The binder covers a surface of the antitoxin HicB, from Actinomycetes, where β-strands run beside an α-helix. The strands and adjoining loops offer exposed backbone and a mixture of polar and nonpolar side chains, while the helix presents a small hydrophobic patch.

The target sequence, which may be one domain of the protein, is: MNDVDRTYLVVVTREGKNWLADVPELSGAHTFSRSLSGLEQSVREVIVLAEDLPDENLAELQLDWSFDTGDRLIDATALTVRKLRARADTLAAEAAQRTADAVRLLTEHGMGVRDTAMILGISPQRVSQITGRAG

The starting design, a 90-residue minibinder with three helices, is: SVEEELKEAKKEFKEVFKEYNRLNNKIIAMEAIMEGDEPPQKHIKEYGYPKEITLEEALKERKELKKRLKELAKKMRELAKELEEEEEEE

All structures and outcomes here are computed rather than measured, so every effect on binding is a prediction. Each step makes one substitution in the template, the best design so far. Residues belong to the binder unless assigned to the target.

## Step 1: N21F

The first substitution, N21F, replaces an asparagine in helix 1 that hydrogen-bonds to the backbone of target G28. The variant's engagement with the target likely fades, and the starting design remains the template. The modelled complex is too uncertain for new contacts to be assigned, but a phenyl ring cannot supply the amide's hydrogen bond, which may explain the decline.

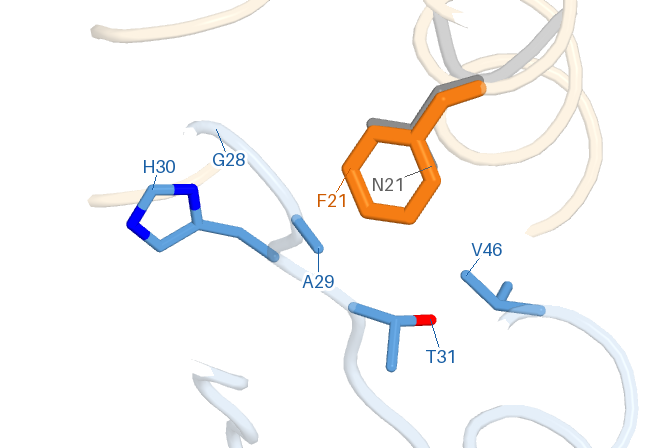
N21F beside target G28, A29, H30, T31 and V46, with the old side chain gray, the new one orange and the target's residues blue. Throughout, dashed lines are the polar contacts of just the one model drawn; the text goes by what most predictions agree on, which may be fewer bonds.

## Step 2: A73G

A73G removes a methyl group in helix 3 that rests against target D52. When it is introduced, the predicted complex is tighter, and the variant becomes the template. G73 only grazes the aspartate, but F13 now reaches it, E46 meets target H30, and Y47 hydrogen-bonds to the backbone of target G28. Losing the methyl may let the binder settle more closely across the site.

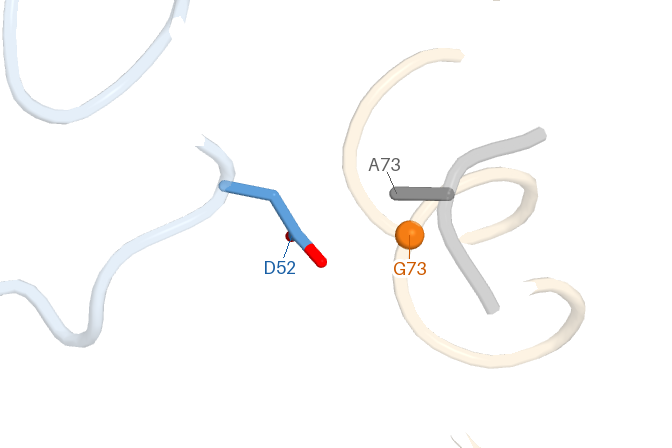
A73G and target D52.

## Step 3: Q41L

Q41, in helix 2, forms a hydrogen bond through its backbone to target E15. With Q41L in place, predicted binding is about the same as for the template, which keeps its glutamine. Leucine makes the same bond, as is reasonable for an interaction that does not use the side chain.

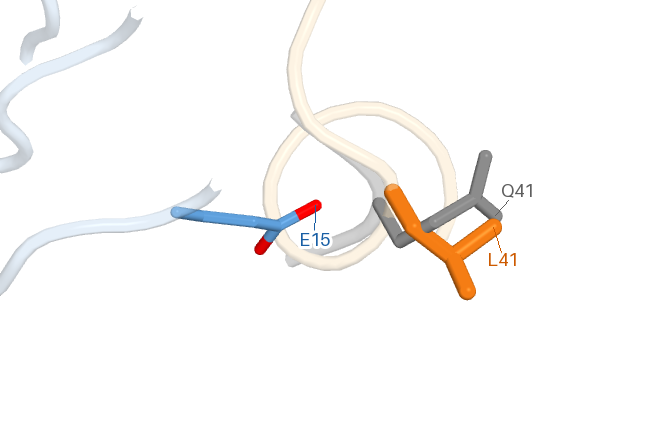
Q41L near target E15.

## Step 4: R77I

R77I puts isoleucine in place of a helix 3 arginine that forms a salt bridge with target D52. The variant's engagement likely fades sharply, and it is discarded. No reliable binding arrangement emerges. Isoleucine is short and uncharged, so the result suggests that pairing with the aspartate helps to hold the binder in position.

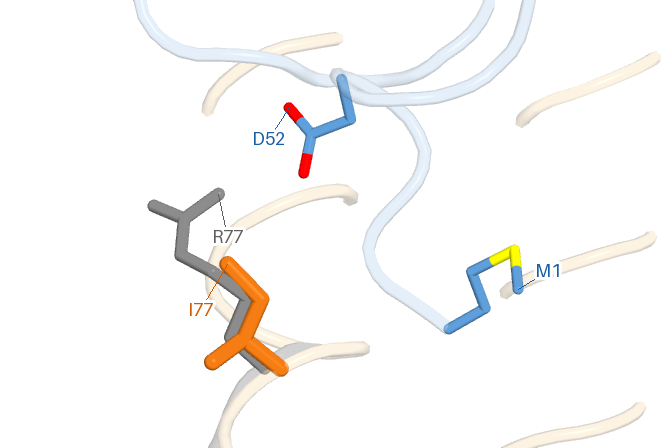
R77I with target M1 and D52.

## Step 5: F17H

F17, in helix 1, lies against V46 and A50 on the target's helix. When F17H is introduced, the modelled complex is weaker, so phenylalanine stays. Histidine touches target L49 and A50 but not V46, and E46 of the binder loses contact with target H30. The smaller, more polar ring probably covers this hydrophobic patch less well.

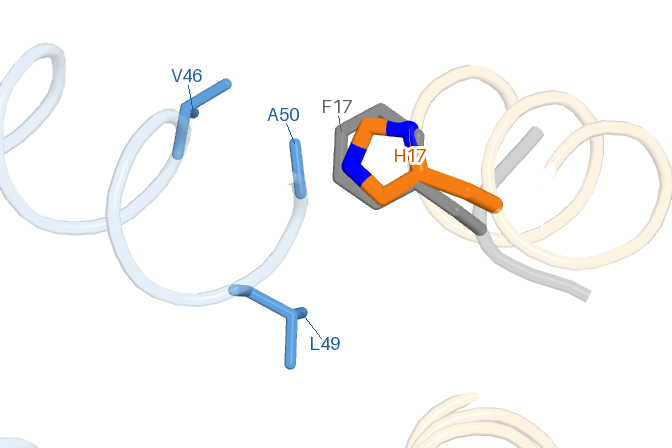
F17H against target V46, L49 and A50.

## Step 6: E46M

E46M changes the helix 2 glutamate that leans on target H30. With it in place, predicted binding is stronger than for the template, and the substitution joins A73G in a new template. Methionine touches the same histidine, while Y47 loses its hydrogen bond to target G28. An uncharged side chain may be easier to bury beside the ring, although the contacts alone do not explain the gain.

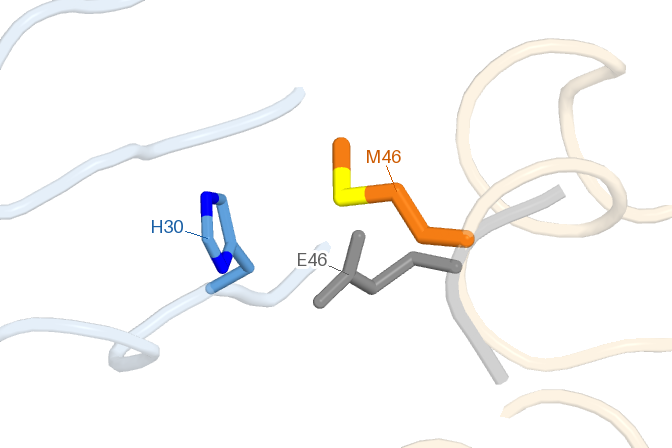
E46M beside target H30.

## Step 7: I28K

I28, in helix 1, makes a nonpolar contact with target F32, and I28K places a long, charged side chain there. The variant's engagement likely intensifies greatly, and it becomes the template.

Lysine still lies against target F32, but also hydrogen-bonds to that residue's backbone and to target T31 and S42. Elsewhere, F17 extends its contacts to target A29 and L49, and K18 hydrogen-bonds to target S27. Meanwhile A32, K42 and M46 lose their respective contacts with target F32, L20 and H30. Lysine appears to suit the site in two ways: its hydrocarbon stem covers the aromatic ring, and its amino group reaches oxygen atoms to which isoleucine offers no bond.

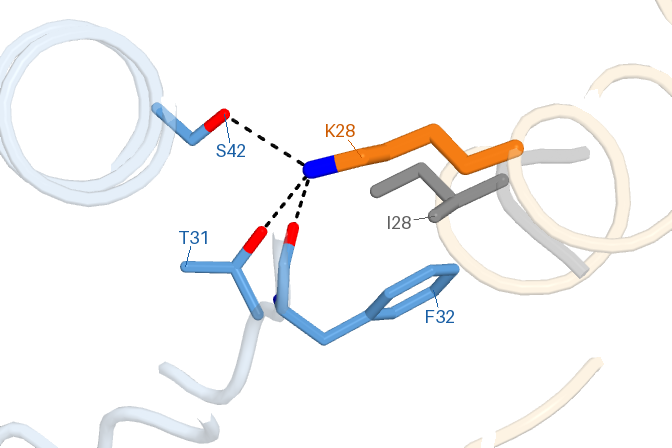
I28K among target T31, F32 and S42.

## Step 8: I44V

I44V shortens a helix 2 side chain that touches target F32 in the current template. When it is introduced, the predicted complex is essentially no different, and isoleucine is retained. Valine has no persistent contact with the target, which suggests that this part of the packing around the ring contributes little.

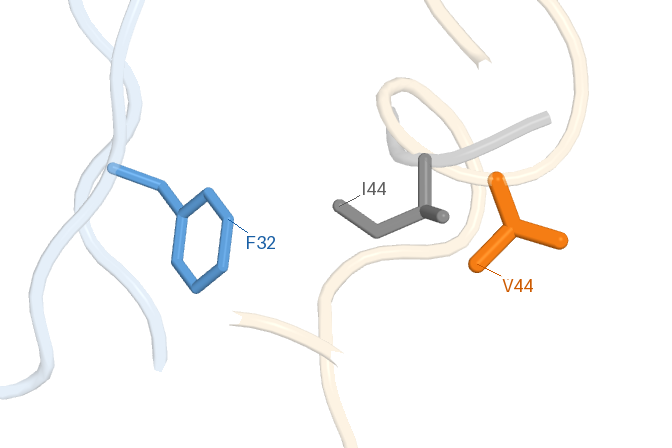
I44V near target F32.

## Step 9: H43Q

H43, also in helix 2, contacts target L20, H30, T31 and F32 and makes a backbone hydrogen bond to target E15. With H43Q in place, computed binding is about the same, and the template is unchanged. Glutamine preserves the backbone bond and the contact with target L20, but the other contacts disappear, as does that between I44 and target F32. A residue can evidently touch much of the target without its side chain being decisive.

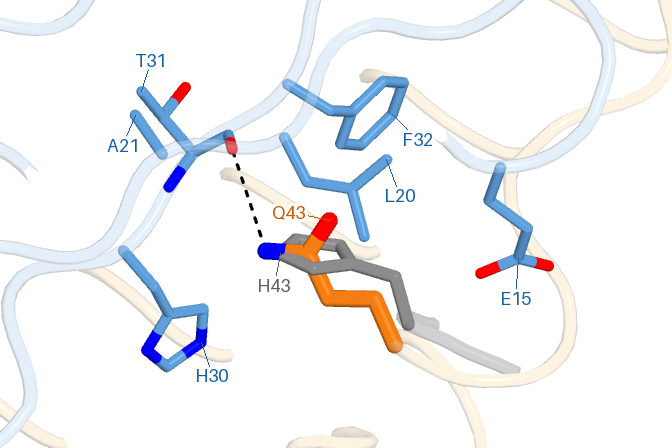
H43Q with target E15, L20, H30, T31 and F32.

## Step 10: N21F in the current template

N21F is now applied to a template in which the asparagine hydrogen-bonds to the backbone of both G28 and H30 of the target. The variant's engagement likely fades steeply, and N21 is kept.

The ring rests against target A29, H30 and V46, and K42 and M46 regain their earlier contacts. However, the asparagine's bonds are gone, F17 leaves target A29 and V46, and K18 loses its bond to target S27. Together with step 1, this suggests that added nonpolar contact cannot compensate for leaving the target's backbone unpaired, and that the bulky ring may disturb its neighbours.

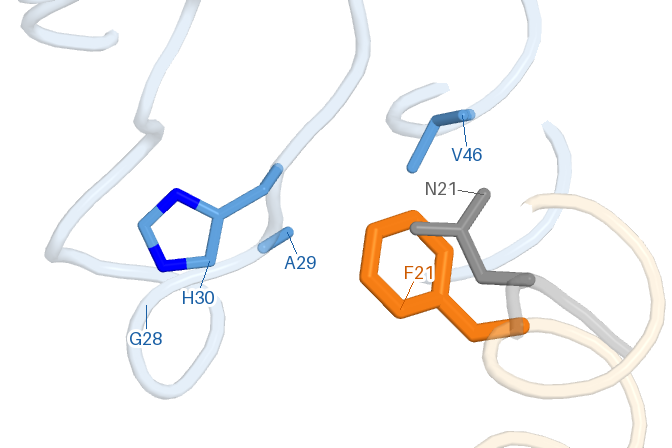
N21F beside target G28, A29, H30 and V46.

## Step 11: D37L

D37, in the loop after helix 1, lies against target R34 and forms a salt bridge with it. When D37L is introduced, the modelled complex is about as tight as before, so aspartate remains. Leucine touches the arginine without pairing with its charge. N25 gains contact with target F32, while H43 loses target T31 and F32. This salt bridge seems more dispensable than that of R77, perhaps because water competes for it or because leucine's packing compensates.

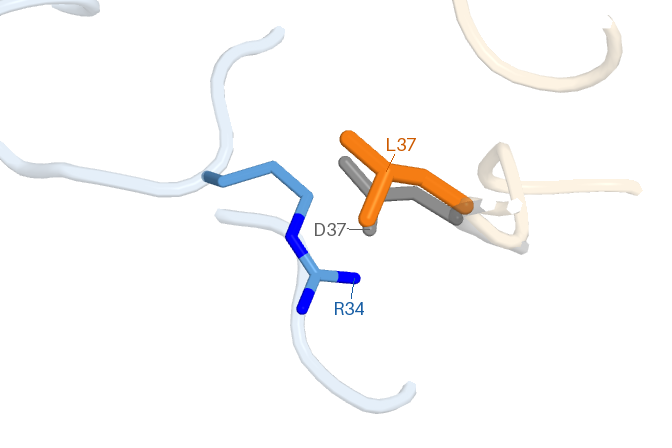
D37L and target R34.

## Step 12: P40Q

P40Q replaces a loop proline nestled among target E15, N18, L20 and F32. With it in place, predicted binding is weaker than for the template, and the substitution is rejected. Glutamine only brushes target E15 and G16. Although N25 gains contact with target F32, the backbone hydrogen bonds from E38 to target N18, and from Q41 and H43 to target E15, are lost. Proline probably both fills this spot and holds the neighbouring backbone in a shape suited to bonding.

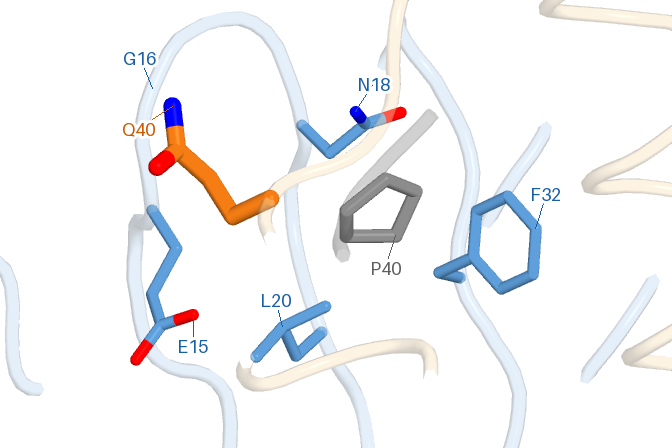
P40Q with target E15, G16, N18, L20 and F32.

## Step 13: K42E

K42E reverses the charge of a helix 2 residue that touches target E15 and hydrogen-bonds to it through the backbone. The variant's engagement likely remains steady, and the template keeps lysine. Both interactions persist with glutamate. Like charges might be expected to repel, but the side chain presumably has room to point its charge toward solvent.

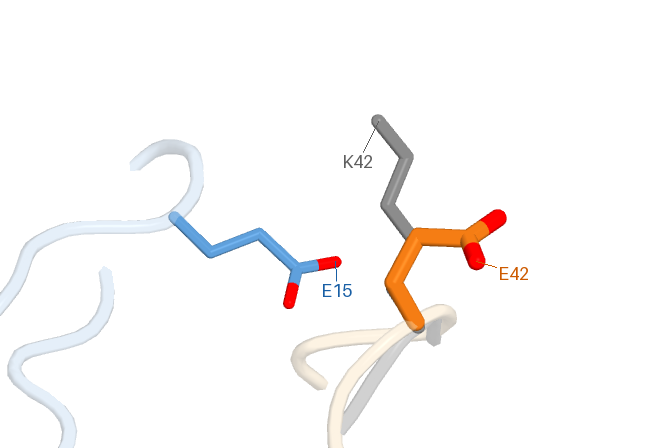
K42E beside target E15.

## Step 14: K28F

K28F places an aromatic ring where lysine contacts target F32 and hydrogen-bonds to target T31, S42 and the F32 backbone. When it is introduced, the predicted complex is much weaker, and lysine stays. Phenylalanine touches target F32 and S42 but makes none of the hydrogen bonds. K42 and M46 recover their earlier contacts, while F17 loses target L49 and K18 loses target S27. The rigid ring probably crowds polar groups that it cannot satisfy.

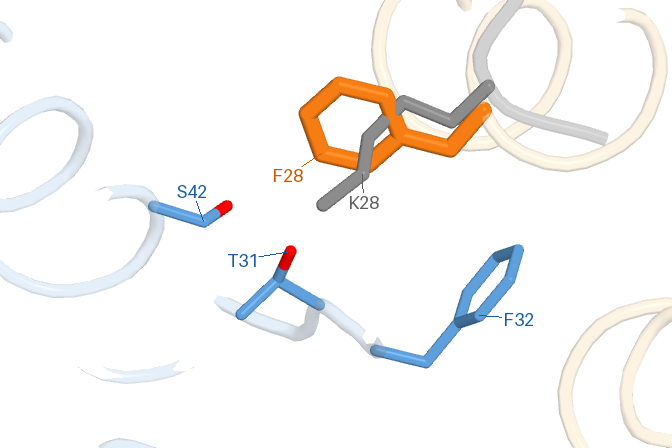
K28F among target T31, F32 and S42.

## Step 15: K28M

K28M exchanges the same hydrogen-bonding lysine for a flexible, uncharged chain of similar shape. With it in place, predicted binding is weaker than for the template, though the drop is smaller than with phenylalanine, and K28 is retained.

Methionine keeps only the contact with target F32. K42 and M46 again recover their contacts, and Y47 hydrogen-bonds to target H30, but F17, D37 and P40 lose contact with target L49, R34 and E15, respectively. Since isoleucine, phenylalanine and methionine all touch the aromatic ring, lysine's advantage most plausibly comes from its amino group.

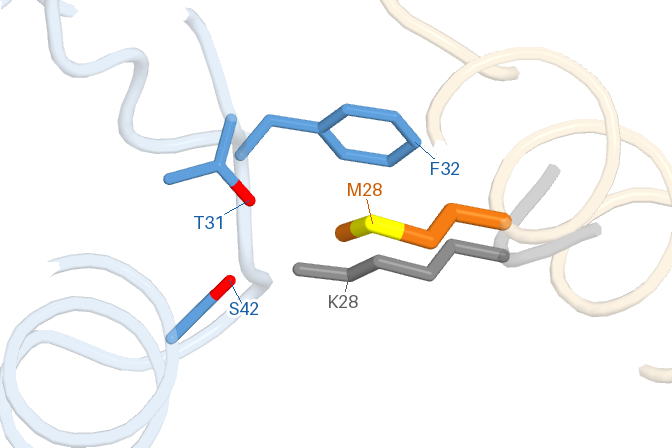
K28M with target T31, F32 and S42.

## Step 16: E38D

E38D shortens a loop residue whose backbone hydrogen-bonds to target N18. The variant's engagement likely remains steady, and it is not carried forward. The bond survives, and H43 merely loses contact with target T31. Side-chain length seems to matter little here.

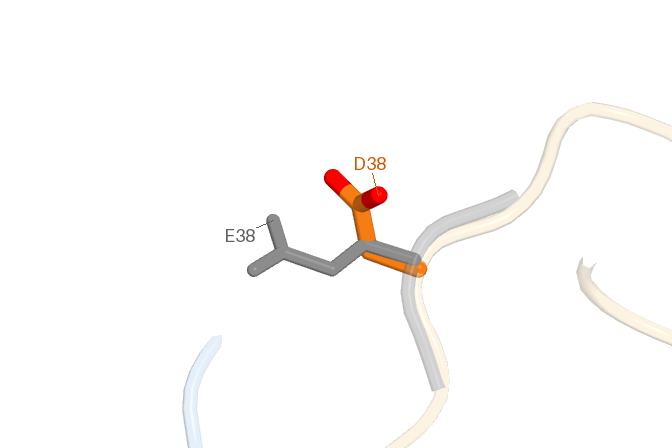
E38D, with no target residue close enough to be drawn.

## Step 17: K42R

K42R keeps the positive charge on the residue that touches target E15 and bonds to it through the backbone. When it is introduced, the computed complex is much the same, and the template stands. Arginine retains the backbone bond and trades the packing against target E15 for a hydrogen bond to target T13. As with glutamate, the shared backbone interaction appears to matter more than the side chain.

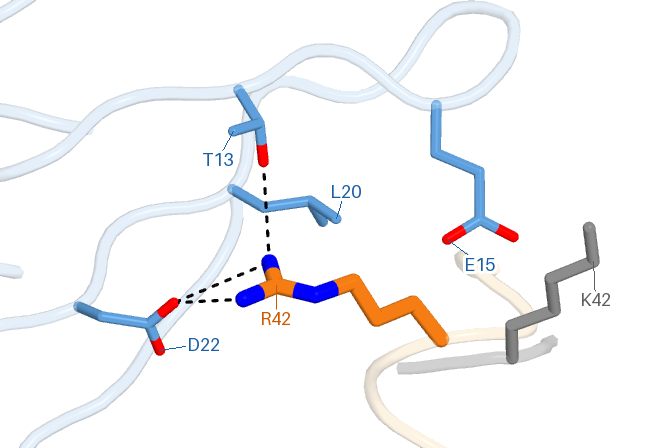
K42R near target T13, E15, L20 and D22.

## Step 18: E38L

E38L makes nonpolar the loop residue whose backbone bonds to target N18. With it in place, predicted binding is about the same as for the template, so glutamate is kept. The backbone bond holds, although H43 and I44 lose contact with target F32. This position apparently needs no negative charge.

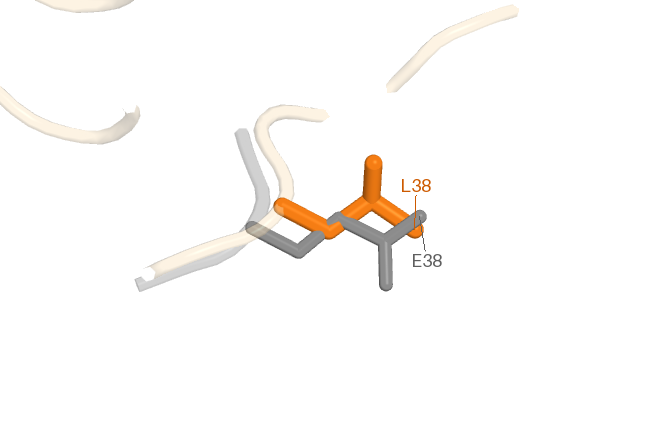
E38L, shown without target residues because none lies close enough.

## The resulting design and what the target asks of a binder

The best design carries A73G, E46M and I28K. It is predicted to bind far better than the starting design, and its interface is modelled with confidence.

Its sequence is: SVEEELKEAKKEFKEVFKEYNRLNNKIKAMEAIMEGDEPPQKHIKMYGYPKEITLEEALKERKELKKRLKELGKKMRELAKELEEEEEEE

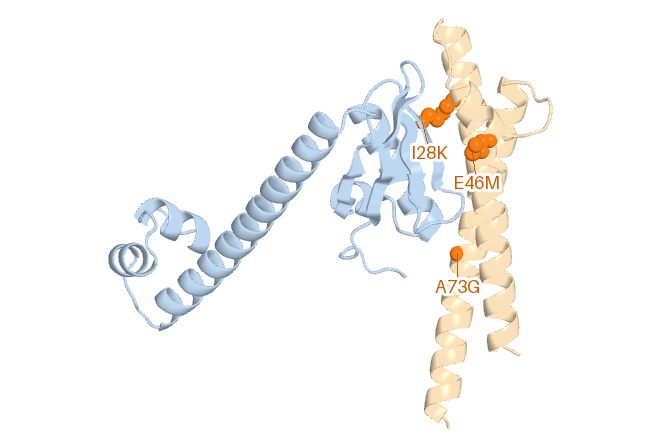
The whole final complex, with the target pale blue, the binder pale orange and the side chains that differ from the start as orange spheres.

The predictions favor a binder whose first helix matches both the polar and the nonpolar parts of this site. Position 28 is best served by lysine, which lies along target F32 and bonds to its backbone and to target T31 and S42. Position 21 favors asparagine, paired with the backbone of target G28 and H30. Position 17 favors a hydrophobic ring over target A29, V46, L49 and A50.

Beyond that helix, the models favor proline at 40, which appears to support the backbone bonds to target E15 and N18, and arginine at 77 opposite target D52. Glycine at 73 and methionine at 46 each improve predicted binding when introduced, though for less certain reasons, and neither contacts the target in the final model. Positions 37, 38 and 41 to 44 tolerate the substitutions tried, with backbone hydrogen bonds preserved wherever the replaced residue made one.

The changes to avoid, according to these predictions, are nonpolar replacements at 21, 28 and 77, a more polar ring at 17, and loss of the proline at 40.